The binder covers a surface of ThiS from Carboxydocella that is formed mainly by β-strands and their adjoining loops, where nonpolar side chains lie beside charged ones. ThiS is a small sulfur carrier in thiamine biosynthesis.

Target sequence: MVEILLNGQPTSIEAGTTIAALLASKNLNPQLVVVEVNREIIDRNRFAEVALNPGDQVEIVKFLGGG

Starting nanobody (VHH): QVQLQESGGGLVQAGGSLRLSCAASGNTSSILIMGWYRQAPGKEREFVAGIAKTTTLFADSVKGRFTISRDNAKNTVYLQMNSLKPEDTAVYYCAALERTSRRQYWGQGTQVTVSS

Computed backbone of the complex, before any changes:
């Protein structure tokens, strides 16, 4: 288990967890989110290949209707 | 504060194309995502498309027909709508989301009407 900062909260994940796996674990549609890792926006086509590291600052941002 | 100004709405025949523009002004450096929502009469406002840097997001109902782009020098986002259908008829709203506060800003809307 490694710890990341997810939307400002310490979160434990398995070592080697990808962005895609993290989104799936939270039932988030990758087509409807923007993901930043350490203030870099990660293109959706890289979600399955980018693994998260200990201490990564991860922001998952939904741009959905109904403000 | 951020102000959003939409333009480009109008009446178009089914199968046609229309391009919407949304110009942002004010304190725009804090904006993470810009995009478009729409609201048809009697329905809830729904997400259409969004852009953050080079990442784009689309509702399933418009995927493959609409494209979105951003001109950073002009702080303007464009929605290119192709292969329009009568069900695309709605008021289209530009929206912007701030990075840190997650505050959303809305334009006043522009009417798009697709006739059969």
């Amino acid at each position: 288990m490694v710890e990341i900062l997810l939307n400002g909260q310490p979160t434990s994940i398995e070592a080697g967890t990808t962005i895609a796996a993290l989104l799936a674990s939270k039932n988030l549609n990758p087509q409807l989110v923007v993901v930043e890792v350490n203030r870099e926006i990660i293109d959706r086509n890289r979600f399955a290949e980018v693994a998260l590291n200990p201490g990564d600052q991860v922001e998952i941002v939904k741009f959905l209707g109904g403000g | 504060q951020v102000q959003l100004q939409e333009s480009g709405g109008g009446l178009v025949q089914a199968g046609g194309s229309l391009r919407l523009s949304c110009a942002a002004s004010g304190n725009t450096s804090s904006i993470l995502i810009m995009g478009w929502y729409r609201q048809a009469p009697g329905k809830e406002r729904e997400f259409v498309a969004g852009i953050a840097k080079t990442t784009t997001l689309f509702a399933d109902s418009v995927k493959g027909r609409f494209t979105i782009s951003r001109d950073n020098a002009k702080n303007t986002v464009y929605l290119q709508m192709n292969s329009l259908k009568p069900e695309d008829t709605a008021v289209y709203y530009c929206a912007a989301l701030e990075r840190t506060s997650r505050r959303q800003y809305w334009g006043q809307g522009t009417q798009v009407t697709v006739s059969s």

Residues are numbered sequentially along each chain, not by an antibody scheme. All structures and binding changes described here are computed, and none is measured in the laboratory. Each mutant is built on and compared with the template, the best design so far. Substitutions always refer to the binder, which initially has no reliably modelled position on the target.

## Mutant 1: CDR3

If p.Leu97Gly + p.Gln104Ala is made, binding is likely to be comparable to the template's. Both substitutions strip side-chain bulk from CDR3, but the binder remains unplaced, and neither is kept.

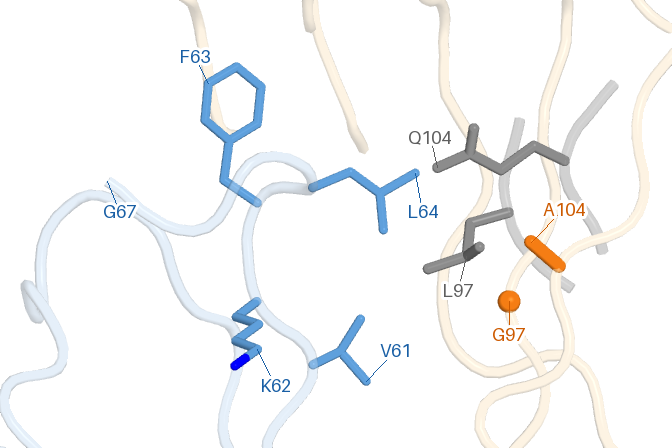
Close-up of p.Leu97Gly + p.Gln104Ala near target Val61, Phe63 and Leu64, with old side chains gray, new ones orange and target residues blue. Here and below, any dashes link polar atoms that lie close in one sampled model; the text counts only contacts that most of the models share.

## Mutant 2: CDR2

Predicted binding after p.Lys53Arg is about the same. The exchange preserves a positive charge in CDR2 and yields no dependable contacts, so the template stands.

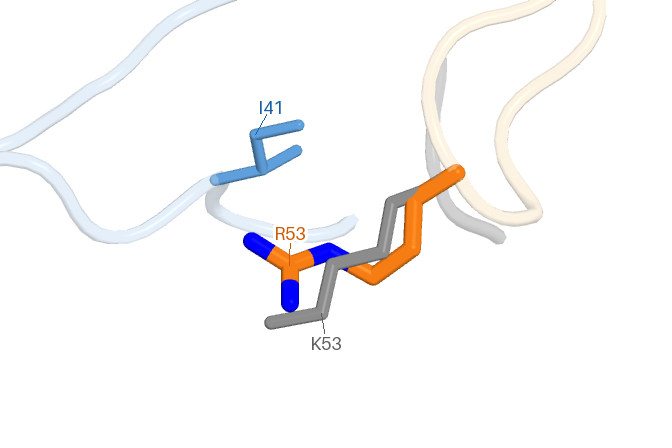
Close-up of p.Lys53Arg with target Ile41.

## Mutant 3: CDR2

The p.Thr54Asp + p.Thr56Tyr variant looks, in the model, like neither a better nor a worse binder than the template. Adding an acid and an aromatic ring leaves the docking unresolved, and both threonines stay.

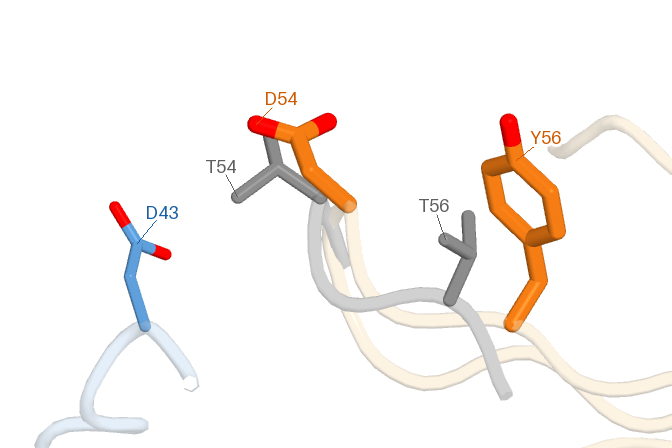
Close-up of p.Thr54Asp + p.Thr56Tyr with target Asp43.

## Mutant 4: CDR1 and CDR3

Consider p.Met34Trp + p.Arg99Lys, which leaves predicted binding essentially unchanged. CDR1 gains bulk and CDR3 keeps its charge, but without a settled complex little can be learned about either site. The pair is dropped.

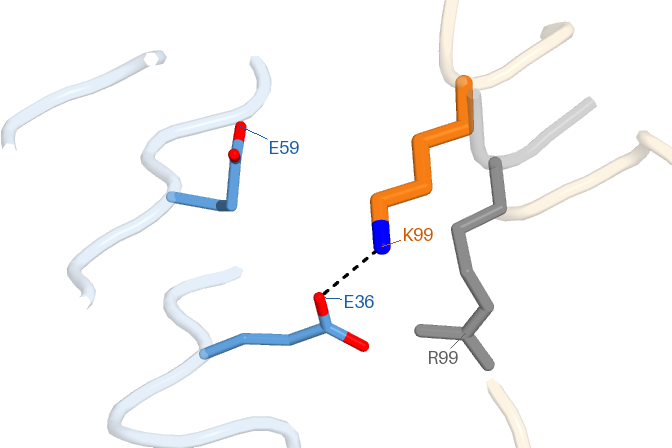
Close-up of p.Arg99Lys with target Glu36 and Glu59.

## Mutant 5: CDR1 and CDR3

For predicted binding, p.Ile33Tyr + p.Arg102Phe is detrimental. It introduces aromatic rings and removes a charge, but neither design docks convincingly, so contacts cannot explain the decline. The template is retained.

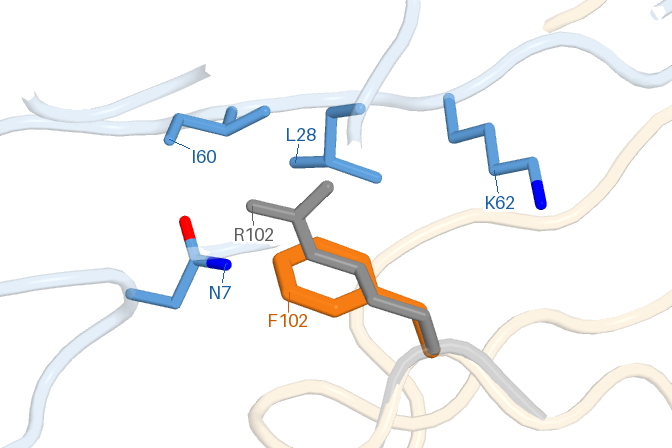
Close-up of p.Arg102Phe with target Asn7, Leu28, Ile60 and Lys62, the old binder laid onto the new pose.

## Mutant 6: CDR2

Within the binder, the p.Phe58Tyr change does not appreciably alter computed affinity. The added hydroxyl brings no defined binding mode and is not carried forward.

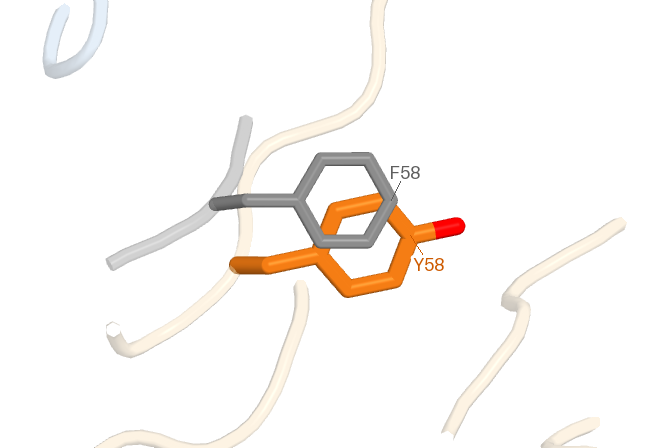
Close-up of p.Phe58Tyr, with no target residue near enough to draw.

## Mutant 7: CDR3

If p.Leu97Thr + p.Gln104Met is made, binding is likely to be far better. A well-defined complex appears, with Thr97 against target Val61 and Met104 against target Gly65. The compact threonine may suit the space beside the valine, while flexible, nonpolar methionine can lie along a loop backbone. This comparison cannot divide the credit between them. The double mutant becomes the template.

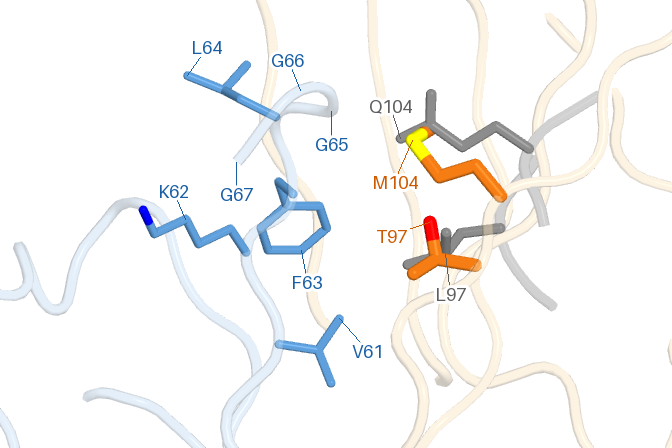
Close-up of p.Leu97Thr + p.Gln104Met with target Val61, Phe63 and Gly65.

## Mutant 8: CDR2

Predicted binding after p.Gly50Tyr is much weaker. Gly50 only grazes target Phe63, whereas the tyrosine presses against target Val34 and Phe63 and hydrogen-bonds to target Arg44 and the backbone of target Val33. Binder Tyr37, Ala95 and Met104 also gain contact with Phe63.

However, binder Thr55 loses Phe63, and binder Leu57 loses both Phe63 and target Leu32. The large ring probably displaces CDR2 from a better arrangement, which the new contacts do not make up for. Glycine stays.

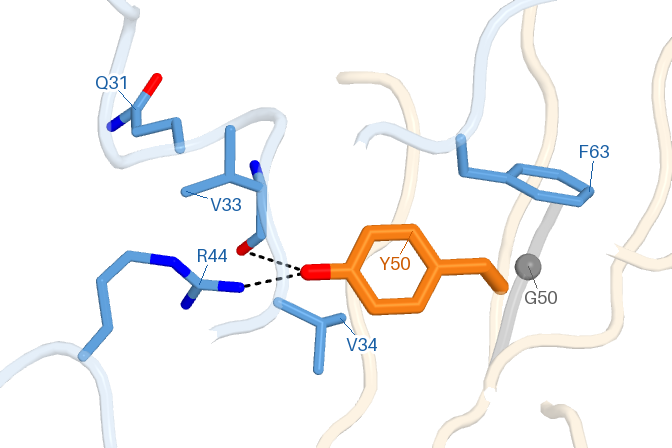
Close-up of p.Gly50Tyr with target Val33, Val34, Arg44 and Phe63.

## Mutant 9: CDR2

The p.Thr55Val variant looks, in the model, like a better binder than the template. Both residues rest against target Phe63, so the gain involves no new partner. Valine has nearly the shape of threonine with a methyl in place of the hydroxyl, which plausibly suits an aromatic neighbour better. The template now includes Val55.

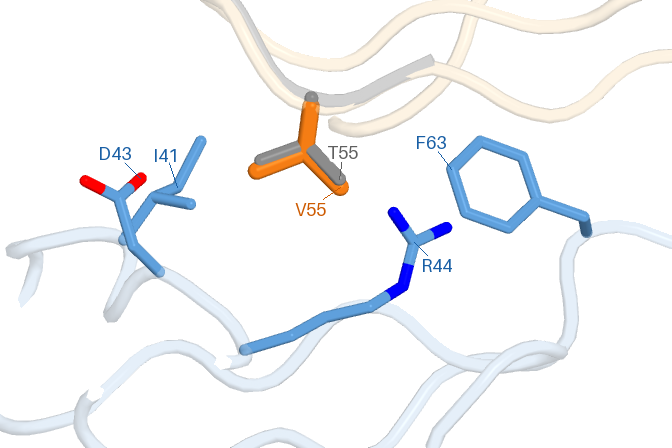
Close-up of p.Thr55Val with target Ile41, Arg44 and Phe63.

## Mutant 10: CDR3

Consider the reversion p.Thr97Leu, which greatly hurts predicted binding. Leucine keeps the contact with target Val61 and also reaches Phe63, while binder Arg102 gains a hydrogen bond to target Asn7 and a salt bridge to Glu59. In exchange, binder Leu32 parts from target Val34, binder Val55 from Phe63, and binder Arg99 no longer lies against Glu59.

The longer side chain seems to shift the fit of all three loops. Because Met104 is still present, this mutant isolates a contribution from Thr97, which is retained.

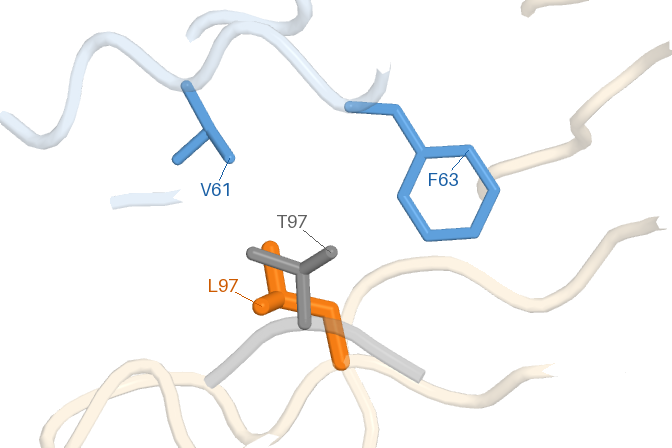
Close-up of p.Thr97Leu with target Val61 and Phe63.

## Mutant 11: CDR3

For predicted binding, p.Arg99Ile is severely detrimental. Arg99 forms a salt bridge with target Glu36 and lies against Glu59 and Arg39, despite sharing the latter's charge. With isoleucine the complex is no longer reliably placed, presumably because a hydrocarbon cannot pair with the acidic patch. Arginine stays.

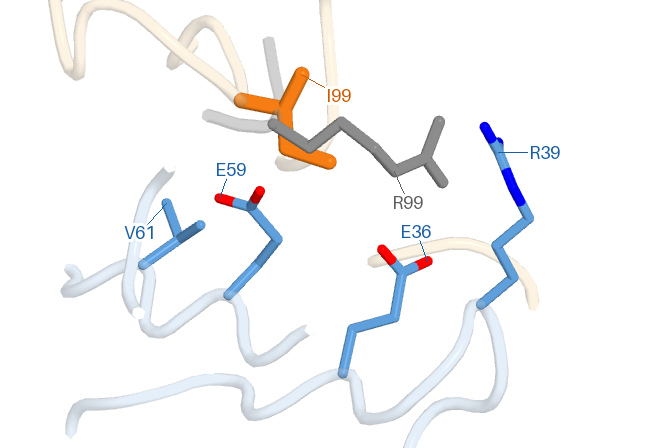
Close-up of p.Arg99Ile with target Glu36, Arg39 and Glu59.

## Mutant 12: CDR1 and CDR3

Within the binder, the p.Ile33Tyr + p.Thr100Ser change sharply decreases computed affinity. In the template, Ile33 sits against target Val34, Val61 and Phe63, and Thr100 hydrogen-bonds to target Glu59 through both backbone and side chain. The mutant has no settled position. Tyrosine may crowd the nonpolar patch and serine may hold the loop less firmly, but their effects cannot be separated. Neither is adopted.

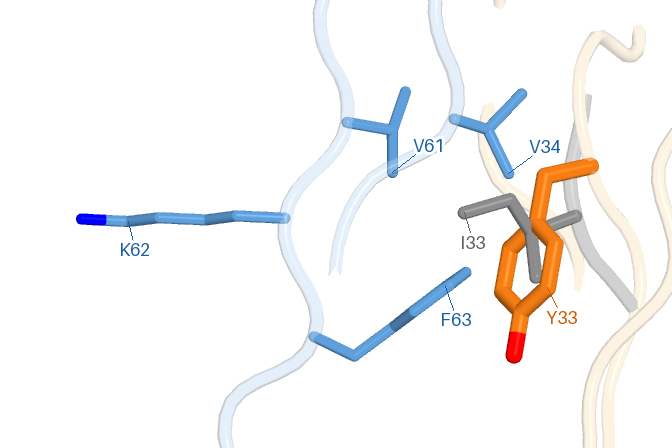
Close-up of p.Ile33Tyr with target Val34, Val61 and Phe63.

## Mutant 13: CDR3

If p.Arg99Gln is made, binding is likely to be far poorer. Glutamine can donate hydrogen bonds but cannot reproduce the salt bridge to target Glu36, and the docking becomes uncertain. Polarity alone appears insufficient, and the template is unchanged.

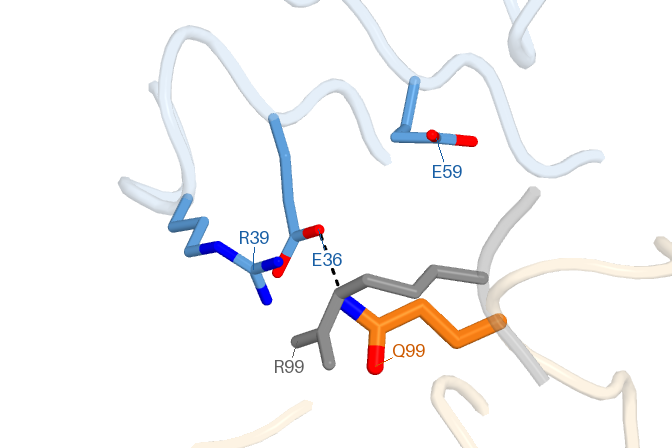
Close-up of p.Arg99Gln with target Glu36, Arg39 and Glu59.

## Mutant 14: CDR1

Predicted binding after p.Ile33Leu is much weaker. Leucine still meets target Val61 and Phe63 but loses Val34. Binder Val55 and Leu57 pick up target Ile41 and Val33, respectively, yet the framework lets go: Tyr37 loses its hydrogen bonds to the backbone of target Phe63 and Gly65, and Phe47 leaves target Leu64. Since the residues are isomers, branching rather than size probably matters. Ile33 is kept.

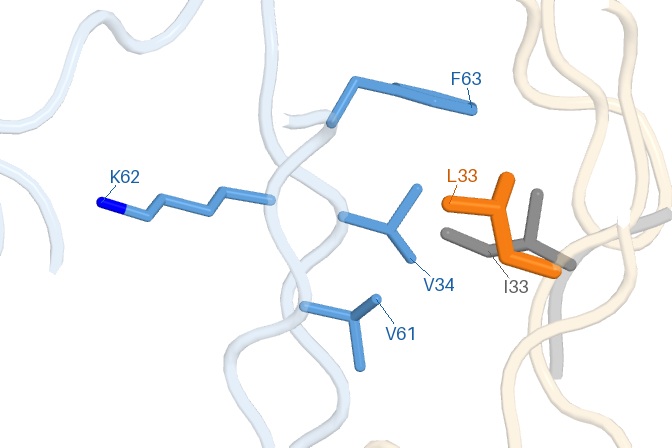
Close-up of p.Ile33Leu with target Val34, Val61 and Phe63.

## Mutant 15: CDR1

The p.Ser29Thr variant is modelled as binding about as well as the template. Ser29 merely brushes target Arg39, and threonine has no persistent partner, consistent with a peripheral site. Serine stays.

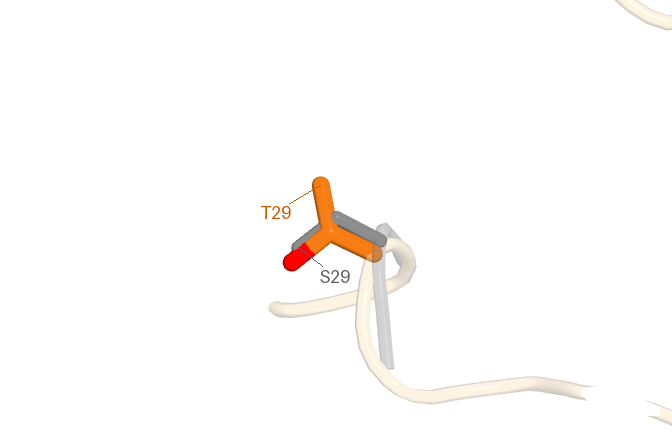
Close-up of p.Ser29Thr, with no target residue near enough to draw.

## Mutant 16: CDR3

Consider p.Arg99Asn, which badly hurts predicted binding. The short, neutral amide replaces the side chain that bridges to target Glu36, and no dependable complex remains. As with isoleucine and glutamine, lost charge and reach are the likely cause, so Arg99 is retained.

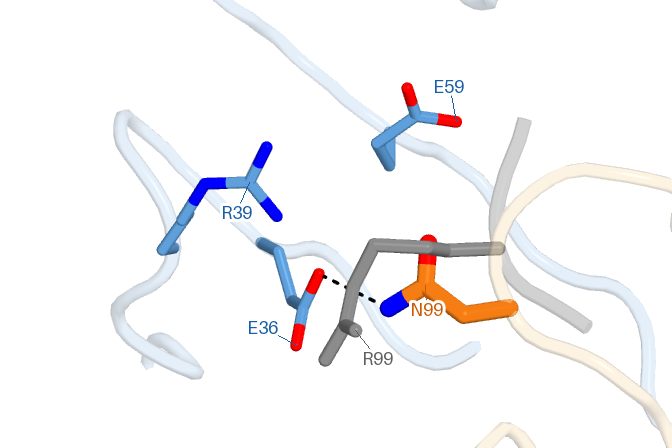
Close-up of p.Arg99Asn with target Glu36, Arg39 and Glu59.

## Mutant 17: CDR1

For predicted binding, p.Ile33Val is detrimental. Valine preserves the contacts with target Val34, Val61 and Phe63, although binder Arg102 loses Val61. Keeping isoleucine's β-branch may explain why it fares less badly than leucine, while the missing carbon probably loosens the fit. The template stands.

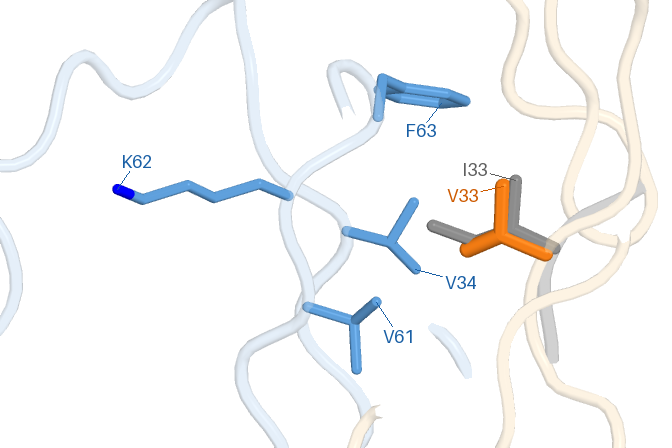
Close-up of p.Ile33Val with target Val34, Val61 and Phe63.

## The resulting design

The best design overall is mutant 9, p.Thr55Val + p.Leu97Thr + p.Gln104Met. It has a confidently modelled interface and is predicted to bind far better than the starting nanobody.

Final sequence: QVQLQESGGGLVQAGGSLRLSCAASGNTSSILIMGWYRQAPGKEREFVAGIAKTVTLFADSVKGRFTISRDNAKNTVYLQMNSLKPEDTAVYYCAATERTSRRMYWGQGTQVTVSS

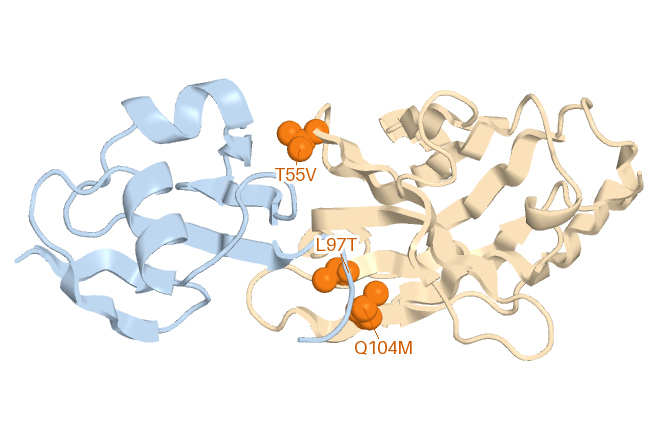
The whole final complex, with the target pale blue, the binder pale orange and side chains that differ from the start as orange spheres.

The predictions favor closely fitted nonpolar cover for target Val34, Val61 and Phe63. On the binder, this means isoleucine at 33, valine at 55 and compact threonine at 97, supported by Leu32 and Leu57, with glycine at 50 leaving room. At the target's acidic patch they favor Arg99 opposite Glu36, with Thr100 hydrogen-bonding to Glu59. Binder Tyr37, Phe47 and Met104 hold the target's Phe63–Gly65 loop, although their separate contributions are untested.

The changes to avoid are added bulk at binder positions 50 and 97, a reshaped or shortened side chain at 33, and an uncharged residue at 99. On this surface, new contacts are predicted to be a poor trade when they disturb the existing fit.